Researcher: What surface does this nanobody cover on its target, a DUF4247 domain-containing protein from Rhodococcus?

The target sequence is MIGAALLATPACGSQARDHIADTYEYRGTSGDIDTYYSPDPVGTTVSRIVAEDEPAARQADGGNEYLRYDDDIVTVGAAPEGGSTITVEDLDGRYSSGGFVFLGPGFTPGSPAAGNPAGGSGSAK

The starting nanobody is QVQLVESGGGLVQVGGSLRLSCVVSGSISRIYEIGWYRQAPGKRREMVADILKNGRTVYAGSVKGRFTISRDNAKKTSYLQMNNVKPEDTGVYYCRLPYRGSYWGQGTQVTVSS

Modeller: It covers two helical stretches and a nearby loop, a largely polar surface with several acidic side chains and an arginine. Every structure and binding effect described here is predicted by computation, not measured. Each round changes the parent sequence, meaning the best design so far, and is compared with it.

Researcher: What does N54R do in CDR2?

Modeller: Computed binding goes down. The binder's Asn54 hydrogen-bonds to the backbone of target Ala51 and Glu52, whereas the variant has no reliable docked arrangement. A short amide probably suits that spacing better than a long arginine.

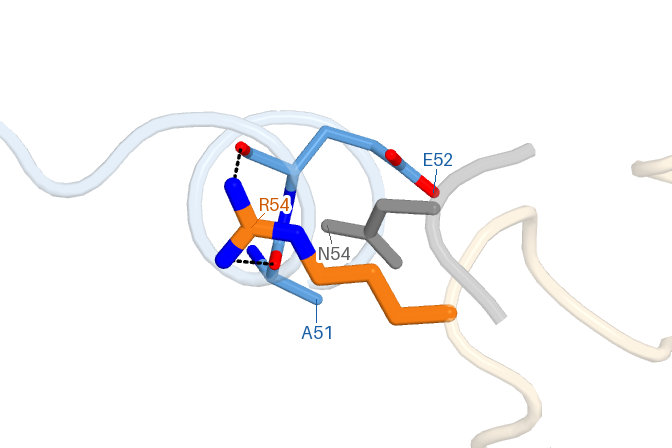
N54R is shown with the old side chain in gray, the new one in orange, and target Ala51 and Glu52 in blue. In every panel, a dashed line is a polar contact in that particular model; the discussion ignores those that don't recur across predictions.

Researcher: And Y99Q, in CDR3?

Modeller: It is a poorer predicted binder. The binder's Tyr99 only grazes target Asp22 and Thr23, and the variant cannot be placed with confidence, so the contacts leave the loss unexplained.

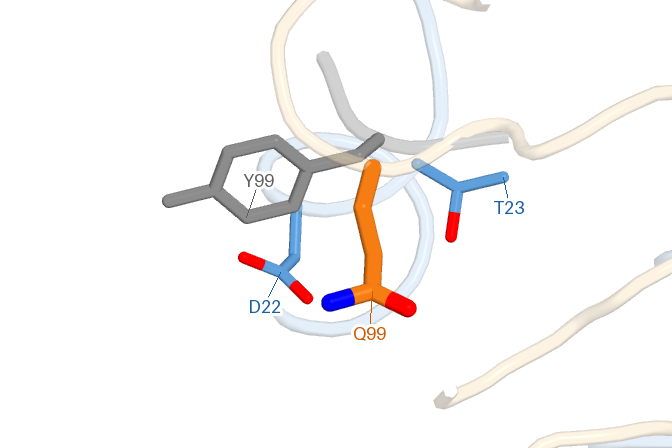
Y99Q is overlaid on the parent's pose beside target Asp22 and Thr23.

Researcher: What about Y99N?

Modeller: Computed binding goes down here too, again without a dependable pose. Both amides fall short, which suggests that the ring matters despite its light contact with the target.

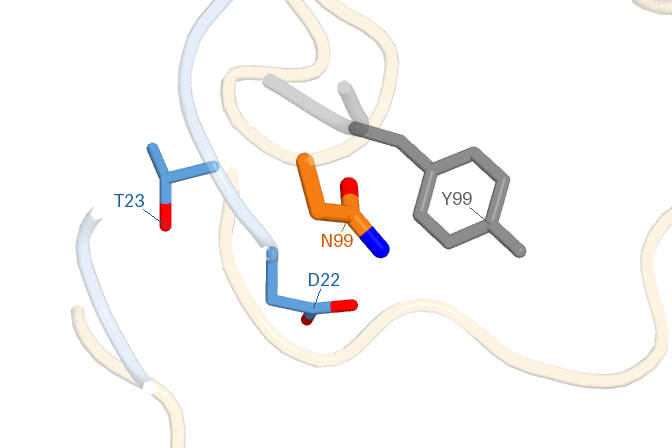
Y99N is laid onto the parent's pose near target Asp22 and Thr23.

Researcher: How does R56L fare in CDR2?

Modeller: It is a better predicted binder and becomes the parent sequence. The binder's Arg56 hydrogen-bonds to the backbone of target Ala51, which leucine merely brushes. Binder Tyr37 also loses contacts with target Asp40 and Arg48, and binder Leu52 with target Ala51. These losses do not account for the gain.

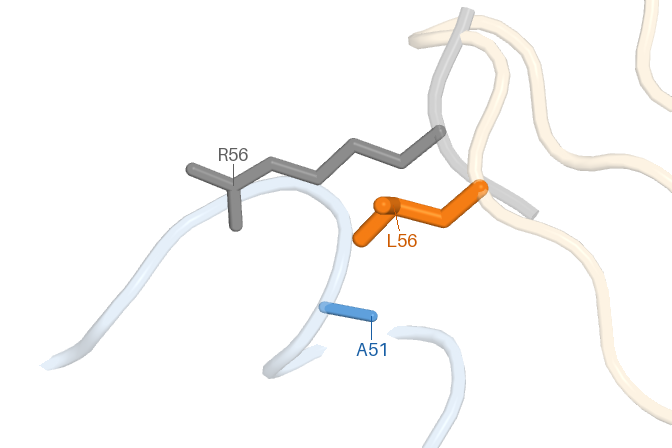
R56L appears beside target Ala51.

Researcher: What follows from L52W, in the same loop?

Modeller: Computed binding goes down sharply. The binder's Leu52 rests against target Arg48 and Glu52, and with tryptophan no convincing complex emerges. The double ring may be too bulky for that space.

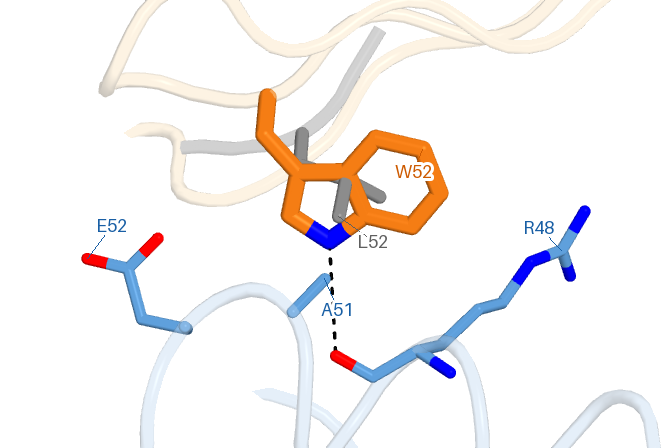
L52W is shown with target Arg48, Ala51 and Glu52.

Researcher: And S102T, in CDR3?

Modeller: Computed binding goes up sharply, and the change joins R56L in the parent sequence. Serine and threonine both just skim target Pro39, so the contacts offer no clear reason. Threonine's branched side chain might steady the loop.

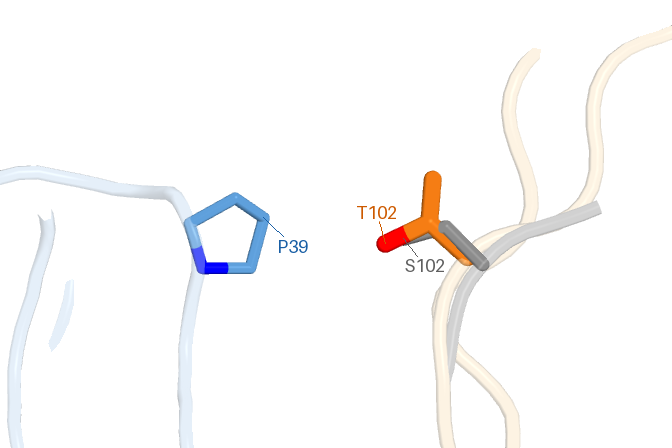
S102T appears next to target Pro39.

Researcher: What does K53R do in CDR2?

Modeller: It makes a much poorer predicted binder. Arginine keeps lysine's backbone hydrogen bond to target Glu52, adds packing against target His19 and Glu52, and forms a salt bridge with target Asp22. However, binder Ser29 and Tyr32 lose contacts, while binder Glu33 and Arg96 each come near a like charge on the target. Those costs may outweigh the local gains.

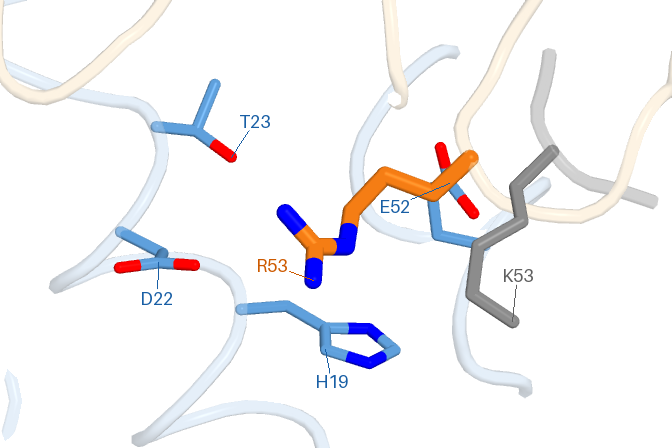
K53R is shown among target His19, Asp22, Thr23 and Glu52.

Researcher: How about R96N, at the base of CDR3?

Modeller: Computed binding goes down a long way. The binder's Arg96 forms a salt bridge with target Asp40, and the variant has no trustworthy pose. Asparagine presumably lacks the charge and reach to replace it.

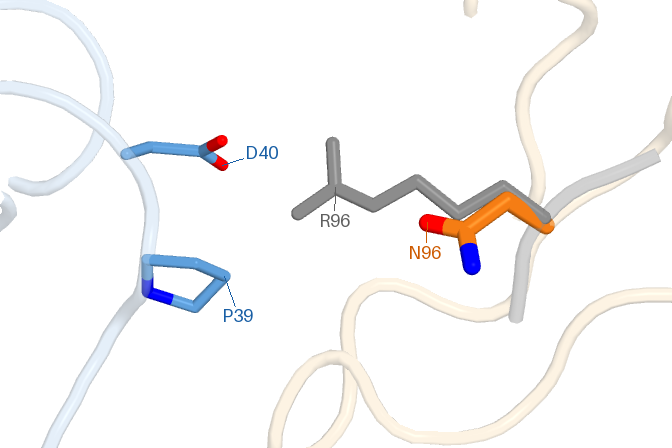
R96N is superimposed on the parent's pose by target Pro39 and Asp40.

Researcher: And R96L?

Modeller: This is also a far poorer predicted binder, with an uncertain placement. Leucine cannot pair with the charge of target Asp40, which again points to the salt bridge.

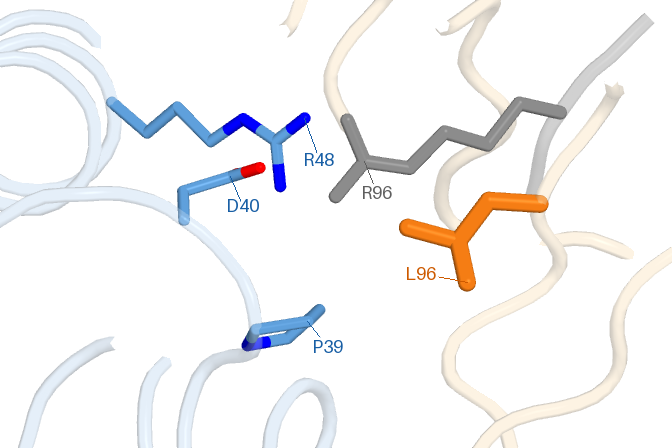
R96L appears with target Pro39, Asp40 and Arg48.

Researcher: What happens with R30K, in CDR1?

Modeller: Computed binding stays about level, and the parent sequence stands. The binder's Arg30 scarcely reaches target Asp22 and lysine makes no lasting contact, so there seems little to lose.

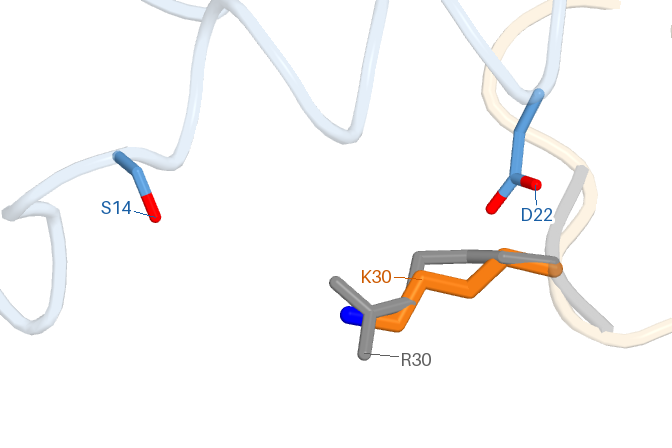
R30K is shown with target Ser14 and Asp22.

Researcher: And Y32F, further along that loop?

Modeller: It is a comparable predicted binder and is not kept. The binder's Tyr32 lies against target His19, Asp22 and Glu52, while phenylalanine has no consistent partner. Among other shifts, binder Leu52 gains packing with target Ala51 and binder Lys53 with target His19, which may compensate.

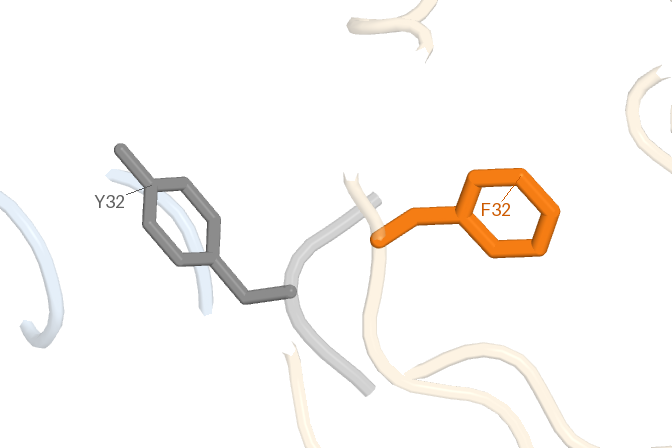
Y32F is shown with the old binder laid onto the new pose and no target residue near enough to draw.

Researcher: What does the round with R96K show?

Modeller: Computed binding goes down, though less than with asparagine or leucine. Lysine retains the salt bridge to target Asp40. Positive charge therefore seems to supply part of what this position needs, and arginine's longer reach or broader hydrogen-bonding tip may supply the rest.

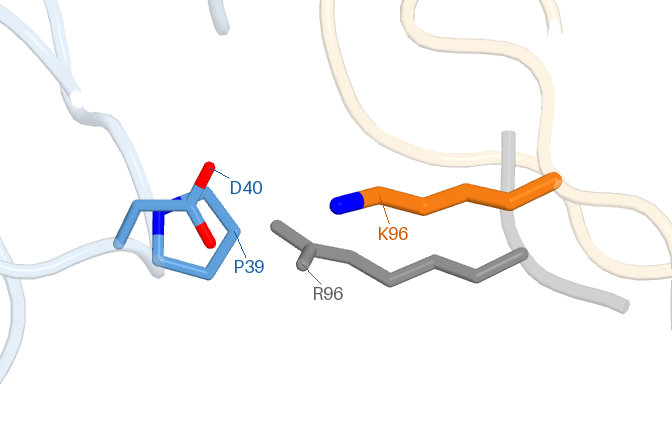
R96K appears beside target Pro39 and Asp40.

Researcher: How does Y99F compare?

Modeller: Computed binding is essentially unchanged, so tyrosine stays. In the current parent sequence, Tyr99 leans on target Asp22 and shares a backbone hydrogen bond with target Thr23. Phenylalanine keeps only the hydrogen bond. Alongside the two amides, this suggests that the aromatic ring matters more than the hydroxyl, perhaps by shaping CDR3.

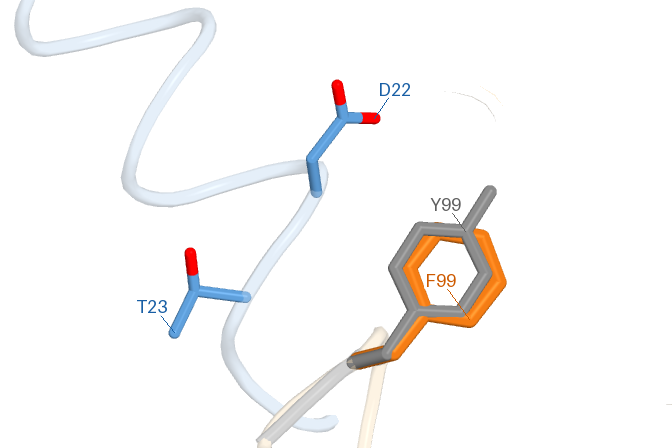
Y99F is shown with target Asp22 and Thr23.

Researcher: What about its neighbour, P98L?

Modeller: That is a better predicted binder, and the change is carried forward. The binder's Pro98 hardly meets target Thr23, whereas leucine nestles against both Thr23 and Pro39 of the target. This added nonpolar contact plausibly outweighs the contacts lost by binder Ser29 and Tyr32.

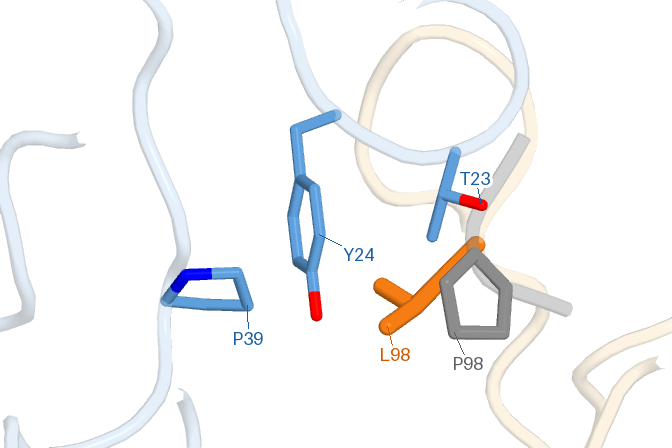
P98L appears among target Thr23, Tyr24 and Pro39.

Researcher: And G101P, also in CDR3?

Modeller: Computed binding goes down steeply. The binder's Gly101 makes a backbone-to-backbone hydrogen bond with target Thr23, while proline loses it and only brushes target Glu25. Proline has no backbone amide hydrogen and restricts the chain's shape, and either could spoil the pairing.

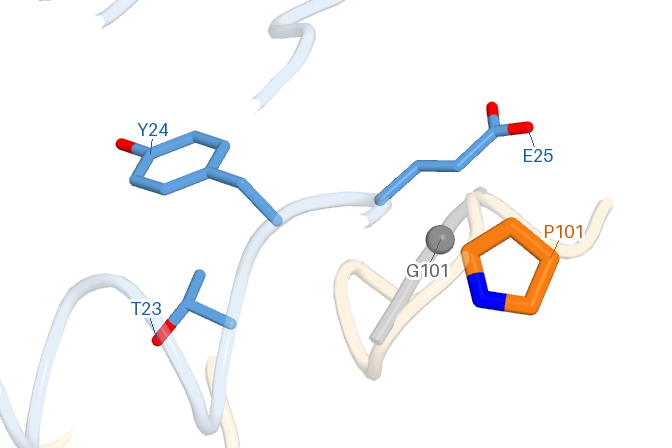
G101P is shown by target Thr23, Tyr24 and Glu25.

Researcher: What does R100V do next door?

Modeller: It gives a poorer predicted binder. Valine preserves the backbone hydrogen bonds to target Asp22 and Thr23 and still sits against Asp22. Arginine's salt bridge to that aspartate is gone, which is the likely cost.

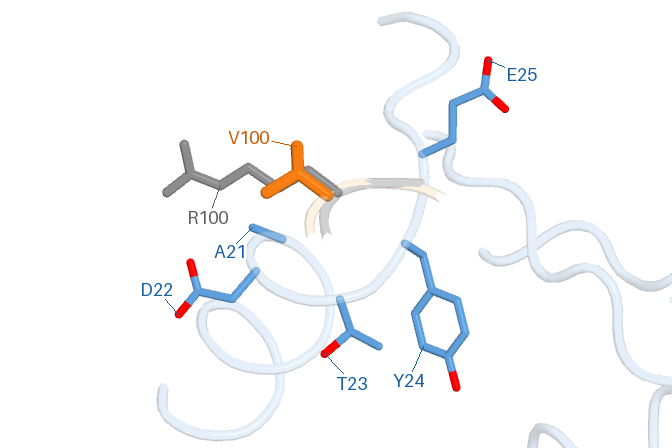
R100V appears along the target stretch from Ala21 to Glu25.

Researcher: How does E33Y fare in CDR1?

Modeller: Computed binding holds roughly steady, and the change is not adopted. The binder's Glu33 forms a salt bridge with target Arg48 but sits near the like charge of target Glu52. Tyrosine instead hydrogen-bonds to target His19 and the backbone of target Arg48, and packs against both, plus target Thr23 and Tyr24. The new contacts may simply balance the lost charge pair.

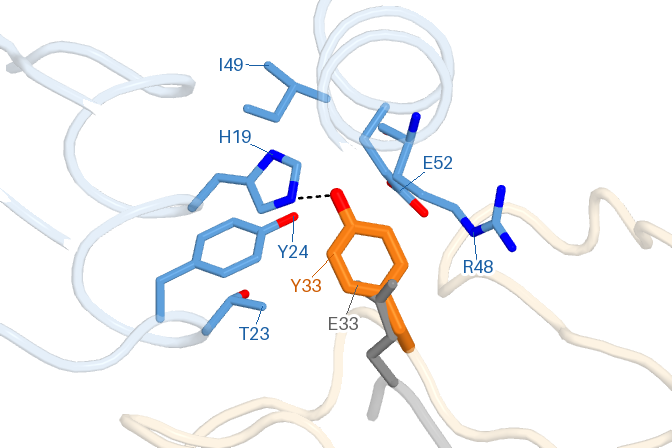
E33Y is shown with target His19, Thr23, Tyr24, Arg48, Ile49 and Glu52.

Researcher: Which design comes out best overall?

Modeller: R56L+P98L+S102T, a far better predicted binder than the start, with a confidently modelled interface.

Its sequence is QVQLVESGGGLVQVGGSLRLSCVVSGSISRIYEIGWYRQAPGKRREMVADILKNGLTVYAGSVKGRFTISRDNAKKTSYLQMNNVKPEDTGVYYCRLLYRGTYWGQGTQVTVSS

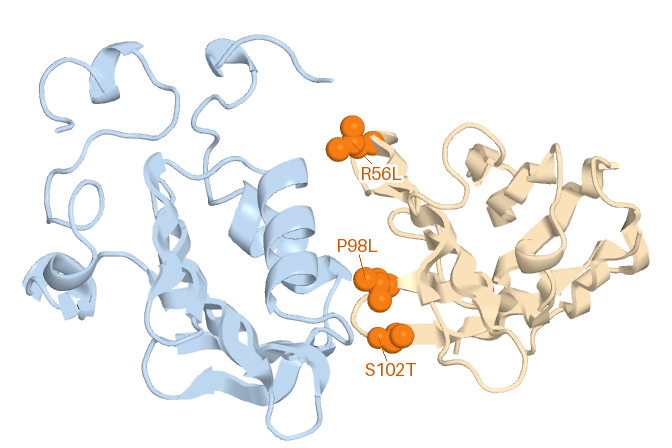
The final complex has the target in pale blue, the binder in pale orange, and the side chains that differ from the start as orange spheres.

Researcher: So what does this target want from a binder?

Modeller: The predictions favor matched charges around a backbone pairing. Binder residues 99 to 101 hydrogen-bond to the target backbone at Asp22 and Thr23, with an aromatic ring favored at 99 and glycine over proline at 101. Arginine is preferred at 96 for target Asp40 and at 100 for target Asp22. Leucine at 98 covers target Thr23 and Pro39, and threonine at 102 also rests on Pro39 in the final model.

In CDR2, the predictions favor keeping Leu52 against target Arg48, Lys53 by target Asp22, and Asn54 on the backbone of target Ala51 and Glu52. They prefer leucine at 56 for unclear reasons. Binder Glu33 and Asp50 pair with target Arg48, though Asp50 is untested and CDR1 tolerates the changes tried at 30, 32 and 33.

The predictions disfavor larger side chains at binder positions 52 to 54, amides at 99 and losing the charge at 96 or 100. Even swapping lysine and arginine lowers computed binding at 53 and 96, so side-chain shape appears to matter as well as charge.